# Reading a nanobody interface, one substitution at a time

The target is a PRC-barrel domain-containing protein from Cytophagales.

Target sequence: MSSPVLRRLRDLPSFELVASDPDPRGWTVRGSDGQALGTVYELLADPVSQQILYLDVLLESGLPGVPAPLPHTEQRILLPLAAVHLDTEGSSVFVTALNRETVHAYPPFIDFMLPPEFEAEMREKLGMSS

Starting nanobody, numbered sequentially along the chain: QVQLVESGGGVVQPGRSLRLSCAASGFAFSTYLIGWYRQAPGKQRELVARISEGLSLVNYADSVKGRFTISRDNSKNTMYLQMNSLKPEDTAVYYCAAIYYPYDSPNLEYWGQGTQVTVSS

The two are predicted to dock like this:
């Protein structure tokens, strides 16, 4: 079993979002309580399959259980595109499996080399197990 | 039972436009990375344009960027390539392709039979 090779969309200049699709970079990410968790910082894609797989989300400061702001890798999470709903009219991304009280338990995004146990933990916290 | 059928090729003068279509049957485009490739005489097959699912990413060959546009209509299971400002170097057989990247098995690839595009005066 091989993991996808994740690249930031900004590092793939030959790839472009289709003009008719929303570009959620900069949108507010909101949990089940409707409150902000953070902002979409970047899109991560697999250049082999040419699919956007994750939203790279910069968490707000001051969330319960989340450490004070430090270098980017400590305040970021990855949300699979399949686990969110994009609300174009509100420029918002909804992740119903998380909220301000629970996001601290979600695994942090530190390194583009994601081990398989990272994905399993992520899927568990999002309620996505098969 | 899987088929990809290209249409829309022909002979045109430089600077004109053509629109290629690729109709799929036996599978849904929405689960595949779909695109257009071309092969000129004596050259290797090269990517022209590809489009993915989800938040769709498009990828164009540098030589066609700004002139060609890939699109799809999932309700018709059909993909299109709009080719504007055609040049003689665009002369080639154009192939429709669909590629599925399974998580733990070899990729599945389906190819059309090709449609000829000739740009000459």
């Amino acid at each position: 079993m091989s993991s996808p090779v994740l690249r930031r969309l900004r590092d793939l200049p030959s790839f472009e979002l289709v003009a008719s699709d929303p570009d959620p970079r900069g949108w507010t990410v909101r949990g089940s309580d409707g409150q902000a968790l953070g902002t979409v910082y970047e899109l991560l894609a697999d250049p082999v399959s040419q699919q956007i797989l994750y939203l790279d989300v910069l968490l707000e400061s001051g969330l319960p259980g989340v450490p004070a702001p430090l270098p980017h890798t400590e305040q970021r999470i990855l949300l699979p595109l399949a686990a969110v709903h994009l609300d174009t009219e509100g420029s918002s991304v909804f992740v119903t499996a998380l909220n301000r009280e629970t996001v601290h338990a979600y695994p942090p995004f530190i390194d583009f080399m994601l081990p398989p146990e990272f994905e399993a933990e992520m899927r568990e916290k999002l309620g996505m197990s098969s | 039972q899987v088929q990809l059928v290209e249409s829309g090729g022909g002979v045109v003068q430089p600077g004109r436009s053509l629109r290629l279509s690729c109709a799929a049957s036996g599978f849904a485009f929405s689960t595949y990375l779909i695109g257009w490739y071309r092969q000129a005489p004596g050259k290797q097959r090269e990517l022209v344009a590809r489009i993915s699912e989800g938040l769709s990413l498009v990828n164009y060959a540098d030589s066609v960027k700004g002139r060609f546009t890939i699109s799809r209509d999932n309700s018709k299971n059909t993909m299109y390539l709009q080719m504007n400002s055609l040049k003689p170097e665009d002369t080639a057989v154009y192939y429709c392709a669909a590629i599925y990247y399974p998580y733990d098995s070899p990729n599945l690839e389906y190819w059309g039979q090709g449609t000829q595009v000739t740009v000459s005066s």

All structures and binding effects here are model predictions, and experiments might show something different.

## Around the target's Gln50 and Ile52

If we change the binder's Ser52 to Leu, does it hold the target any differently? Yes, its predicted hold weakens. In the starting design, this CDR2 serine rests against the target's Gln50 and Gln51 and hydrogen-bonds to the Gln50 backbone. The leucine design cannot be placed reliably, but leucine has no hydroxyl for that bond and may be too bulky.

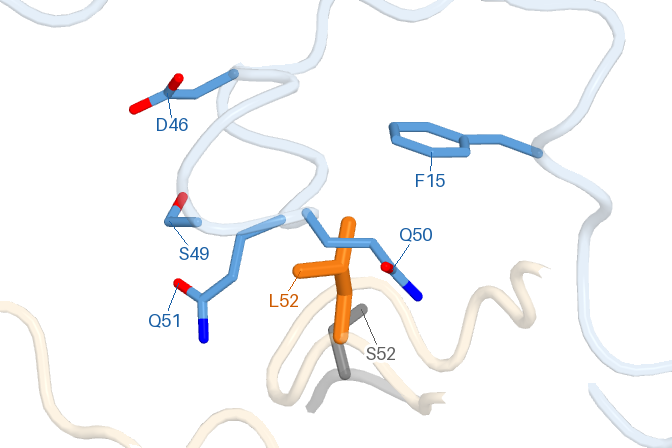
Ser52 to Leu, overlaid on the earlier pose, with the old side chain gray, the new one orange and target residues, including Gln50 and Gln51, blue. Only one of the repeated predictions is pictured each time, with dashes for its possible hydrogen bonds; the discussion ignores those that don't recur across predictions.

Does changing the binder's Leu33 to Tyr gain or lose affinity? It loses predicted affinity. Leu33, in CDR1, leans on the target's Gln50. With tyrosine, no dependable binding arrangement emerges, perhaps because the larger ring crowds that contact.

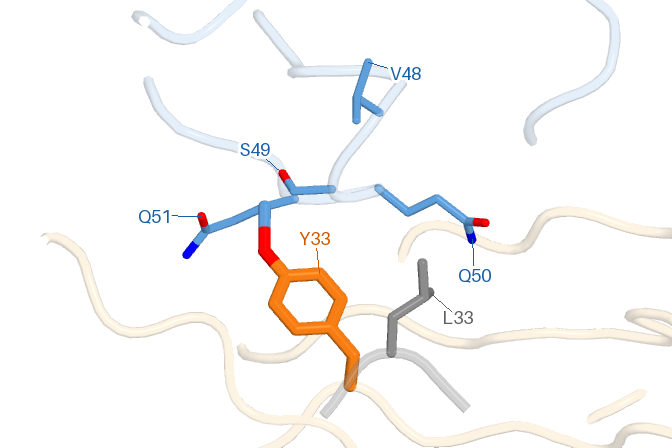
Leu33 to Tyr, beside target residues Val48, Ser49, Gln50 and Gln51.

Does taking the binder's Leu57 to Asn leave the target bound more firmly? No, less firmly, the model predicts. This CDR2 leucine nestles among the target's Leu9, Phe15, Leu17, Gln50 and Ile52. The new design's placement is uncertain, but a polar amide is probably a poor match for so greasy a patch.

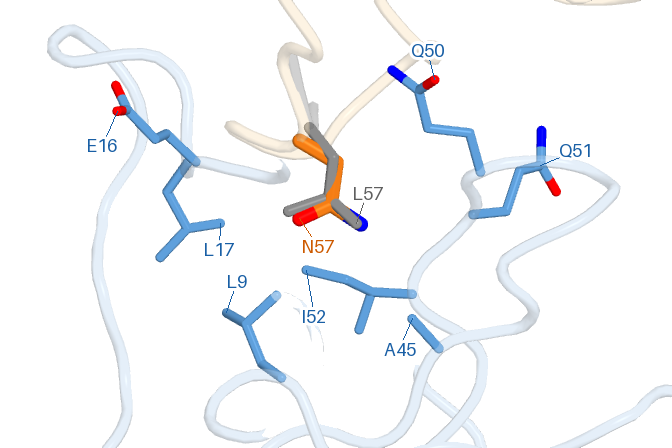
Leu57 to Asn, overlaid on the earlier pose near target residues Leu9, Leu17 and Ile52.

Does the grip change if the binder's Leu55 goes to Ser? Yes, it is predicted to loosen, and the starting design remains the incumbent. Leu55, also in CDR2, touches the target's Pro22, Pro24, Ile52, Leu81 and Leu86. There is no trustworthy pose with serine, which is presumably too small and polar to cover this nonpolar surface.

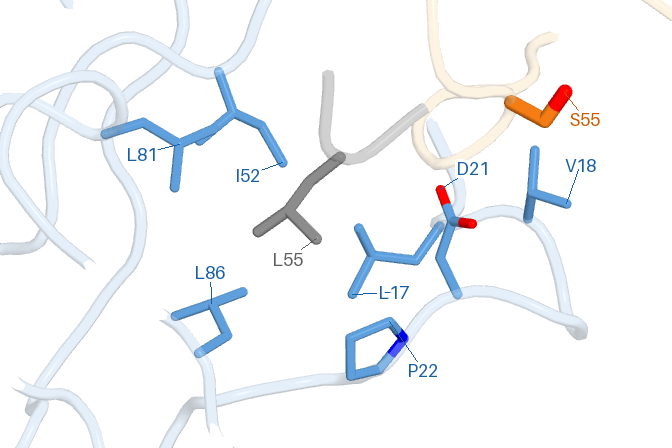
Leu55 to Ser, overlaid on the earlier pose near target residues Pro22, Ile52, Leu81 and Leu86.

## CDR1 and the patch by the target's Pro24

What happens to affinity when we change the binder's Ile34 to Val? Predicted affinity rises sharply, and this design becomes the incumbent. Neither residue at this CDR1 position keeps a steady contact with the target, so contacts do not explain the gain. One possibility is that the smaller side chain helps the nanobody's own loops settle.

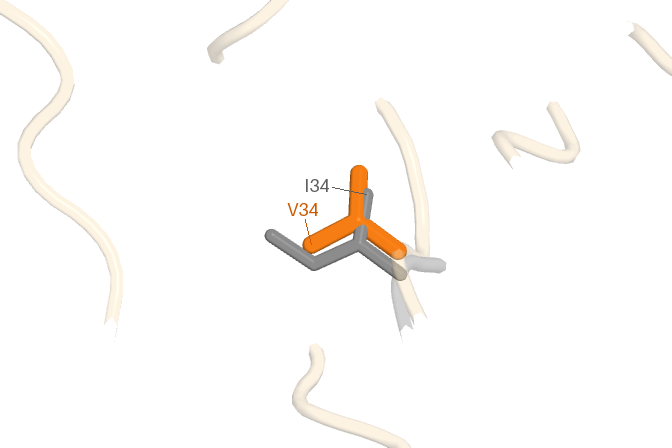
Ile34 to Val, with no target residue close enough to be drawn.

Is the target held more firmly after changing the binder's Leu55 to Trp? No, about as firmly in the prediction, so the incumbent stays. Its leucine touches the target's Leu17, Pro22, Pro24, Ile52 and Leu81. Tryptophan leaves Leu17, reaches Asp21, Leu43 and Leu86, and hydrogen-bonds to the Pro22 backbone.

Nearby, new hydrogen bonds form to the target's Ser49 and Gln51, but the binder's Ser52 and Ser56 lose theirs to target Gln50 and Val18, respectively. The gains and losses may roughly cancel.

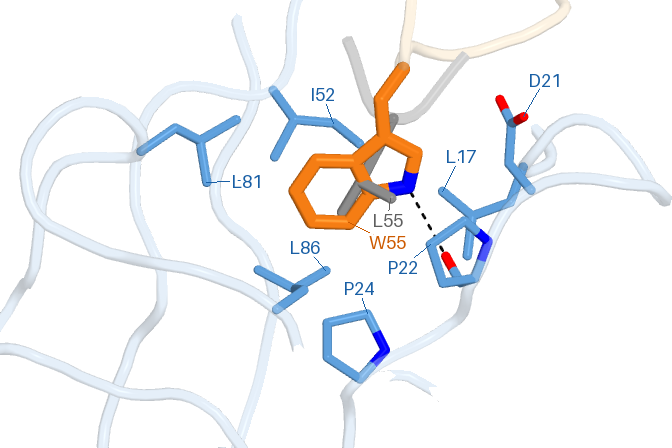
Leu55 to Trp, among target residues including Asp21, Pro22, Pro24 and Leu86.

## CDR3 and the edge by the target's Gln51

If we switch the binder's Tyr101 to His, does its hold change? Yes, the computed hold is far weaker. Both rings at this CDR3 position lie against the target's Val48 and Ser49, but histidine lacks tyrosine's hydrogen bond to the Val48 backbone, probably because it is shorter. A new contact between binder Tyr103 and target Pro4 apparently cannot compensate.

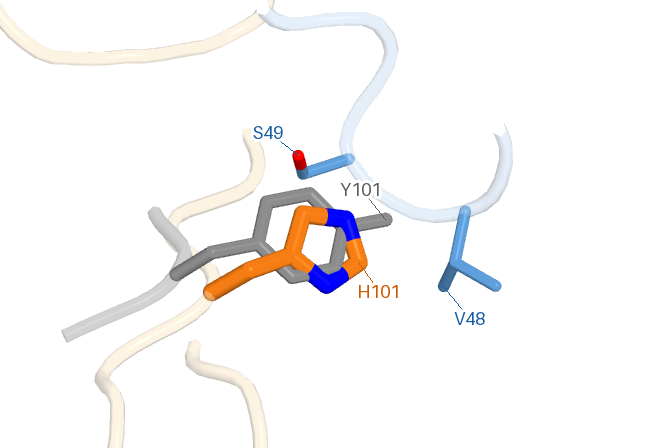
Tyr101 to His, beside target residues Val48 and Ser49.

Is affinity gained or lost by changing the binder's Glu53 to Ser? The model predicts a gain, and Ser53 joins Val34 in the incumbent. Glutamate at this CDR2 position has no lasting target contact, whereas serine hydrogen-bonds to the target's Gln51. A short hydroxyl side chain seems better placed for that partner than a long, charged one.

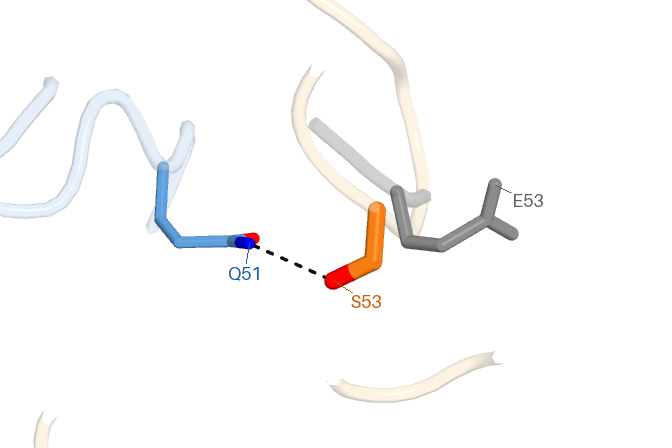
Glu53 to Ser, beside the target's Gln51.

Does changing the binder's Pro102 to Ser secure the target more firmly? Yes, predicted binding is firmer, and this substitution is carried forward too. Neither residue steadily touches the target. Next door in CDR3, however, Tyr103 gains a backbone-to-backbone hydrogen bond with target Ser2 and a contact with target Pro4, while the binder's Ser53 adds a backbone hydrogen bond to target Gln51. Removing proline's rigid ring may let the loop lie more comfortably.

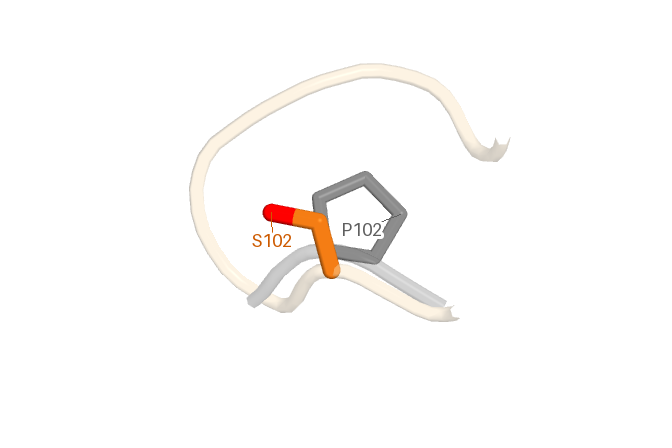
Pro102 to Ser, with no target residue near enough to be drawn.

## CDR2 and its nonpolar neighbors

Does the binder hold on differently when we change its Ser56 to Leu? Yes, it is predicted to hold far less well. Leucine keeps serine's backbone hydrogen bonds to the target's Val18 and Asp21 and adds packing against Asp21. But binder Ile51 loses touch with Val18, and binder Leu55 shifts from the target's Leu17 toward Leu81 and Leu86. Extra bulk may displace the loop, though these modest changes hardly explain so large a loss.

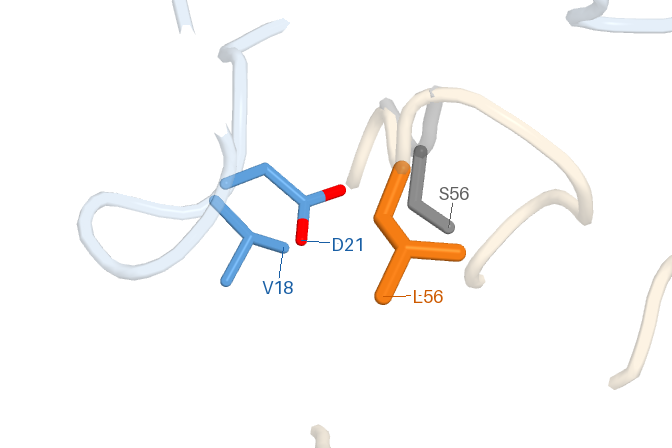
Ser56 to Leu, beside target residues Val18 and Asp21.

Does affinity rise or fall on changing the binder's Leu57 to Ile? Computed affinity falls steeply. Isoleucine retains the contacts with the target's Phe15, Gln50 and Ile52, including the backbone hydrogen bond to Gln50, but misses Leu9 and Leu17. It has the same atoms as leucine and branches closer to the backbone, which suggests that this patch selects for shape as well as greasiness.

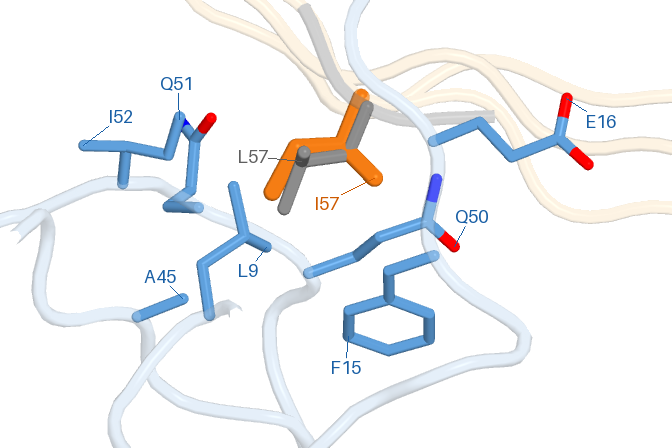
Leu57 to Ile, among target residues including Leu9, Phe15, Gln50 and Ile52.

Would changing the binder's Ser52 to Asp leave the target more tightly bound? No, the expected binding is much weaker. The incumbent's serine sits against target Gln50 and hydrogen-bonds to its backbone. The aspartate design has no reliable pose, but a larger, charged group that normally cannot donate a hydrogen bond is a plausible misfit here.

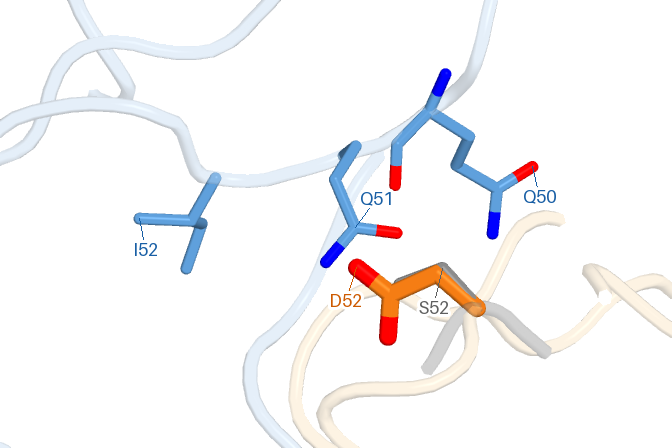
Ser52 to Asp, overlaid on the earlier pose near target residues Gln50, Gln51 and Ile52.

With Ser53 and Ser102 now in the binder, does changing its Leu55 to Trp alter the hold? Yes, the modelled hold is far weaker. Tryptophan keeps the target's Pro24 and Ile52 but trades Leu17 and Pro22 for Leu43, Leu81, Leu86 and the target's own Leu55. Binder Ser53 loses its backbone hydrogen bond to target Gln51, and contacts rearrange around the target's Pro13, Ser14 and Glu16.

The ring also lacks the bond to target Pro22 that it makes in the earlier design. A substitution that is neutral in one setting can be costly in another, perhaps because there is now a better fit to disturb.

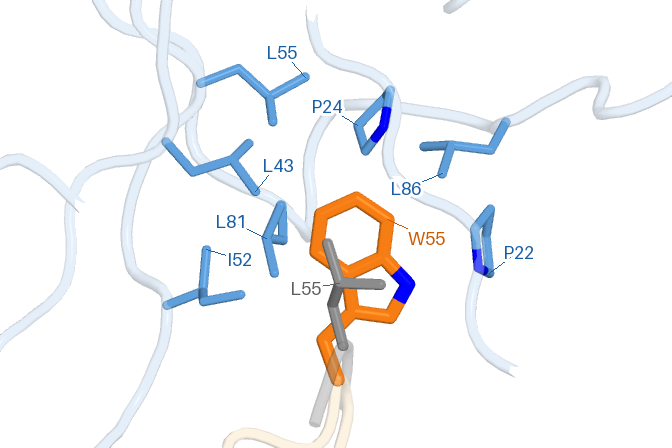
Leu55 to Trp, among target residues including Pro24, Leu43, Leu81 and Leu86.

Relative to this incumbent, does changing the binder's Leu57 to Asn gain or lose affinity? It loses a great deal of predicted affinity. Leucine still lies against the target's Leu9, Phe15, Leu17, Gln50 and Ile52, and asparagine again yields no convincing complex. The substitutions adopted elsewhere do not seem to relieve the need for nonpolar packing here.

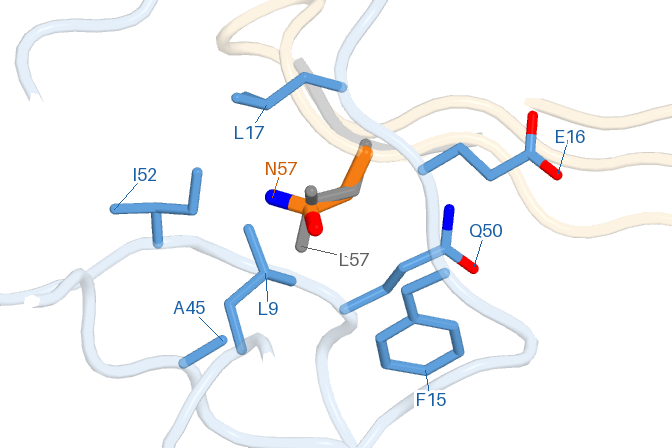
Leu57 to Asn, overlaid on the earlier pose near target residues Leu9, Phe15 and Leu17.

Is the target bound more firmly if we take the binder's Ser52 to Gly? No, less firmly by prediction. Glycine lacks serine's hydrogen bond to the target's Gln50 backbone and only grazes Gln50 and Val18. Binder Arg50 picks up contacts with target Val48 and Gln50, but binder Ser53 loses its bonds to target Gln51. With leucine and aspartate also faring poorly, the position appears to need both small size and a hydroxyl.

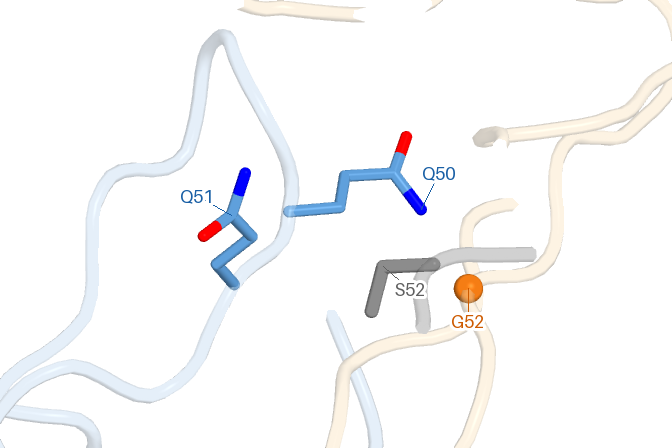
Ser52 to Gly, beside target residues Gln50 and Gln51.

If we change the binder's Leu57 to Gly, is the grip any different? Yes, it is predicted to be much looser. Glycine has no side chain to offer the target's Leu9, Phe15, Leu17 and Ile52, and the design cannot be positioned with confidence. Lost packing is the likely cause, possibly compounded by a floppier loop.

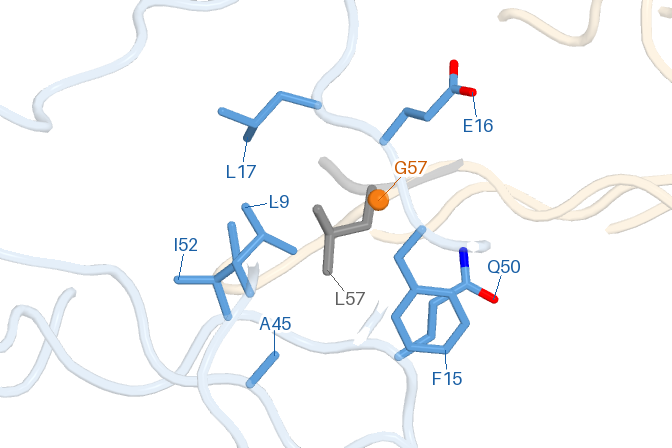
Leu57 to Gly, overlaid on the earlier pose near target residues Leu9, Phe15, Leu17 and Ile52.

## The interface as a whole

The best design in the series combines Ile34 to Val, Glu53 to Ser and Pro102 to Ser. Its predicted binding is far better than the starting design's, and its interface is modelled with confidence.

Final sequence: QVQLVESGGGVVQPGRSLRLSCAASGFAFSTYLVGWYRQAPGKQRELVARISSGLSLVNYADSVKGRFTISRDNSKNTMYLQMNSLKPEDTAVYYCAAIYYSYDSPNLEYWGQGTQVTVSS

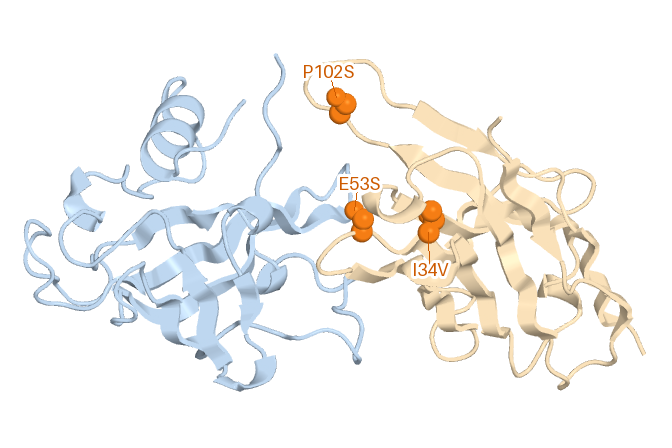
The final complex, with the target pale blue, the binder pale orange and the side chains that differ from the start as orange spheres.

The predictions favor a binder whose CDR2 carries most of the interface. Its Leu57 fits the patch formed by the target's Leu9, Phe15, Leu17 and Ile52, where polar, absent or differently branched side chains all do worse. Its Leu55 covers the surface by target Pro22 and Pro24, where serine loses ground and tryptophan is neutral at best. Around these leucines, the model prefers small, polar serines at binder positions 52, 53 and 56, which hydrogen-bond through side chain or backbone to the target's Gln50, Gln51, Val18 and Asp21.

Elsewhere in the binder, the predictions favor leucine over tyrosine at 33 and valine over isoleucine at 34. They prefer tyrosine to histidine at 101, although its hydrogen bond to target Val48 is absent from the final model, and serine to proline at 102, with neighboring Tyr103 lying along the target's N-terminus. Above all, they argue against adding bulk or negative charge at the CDR2 serines, or giving up the leucines that meet the target's nonpolar patches.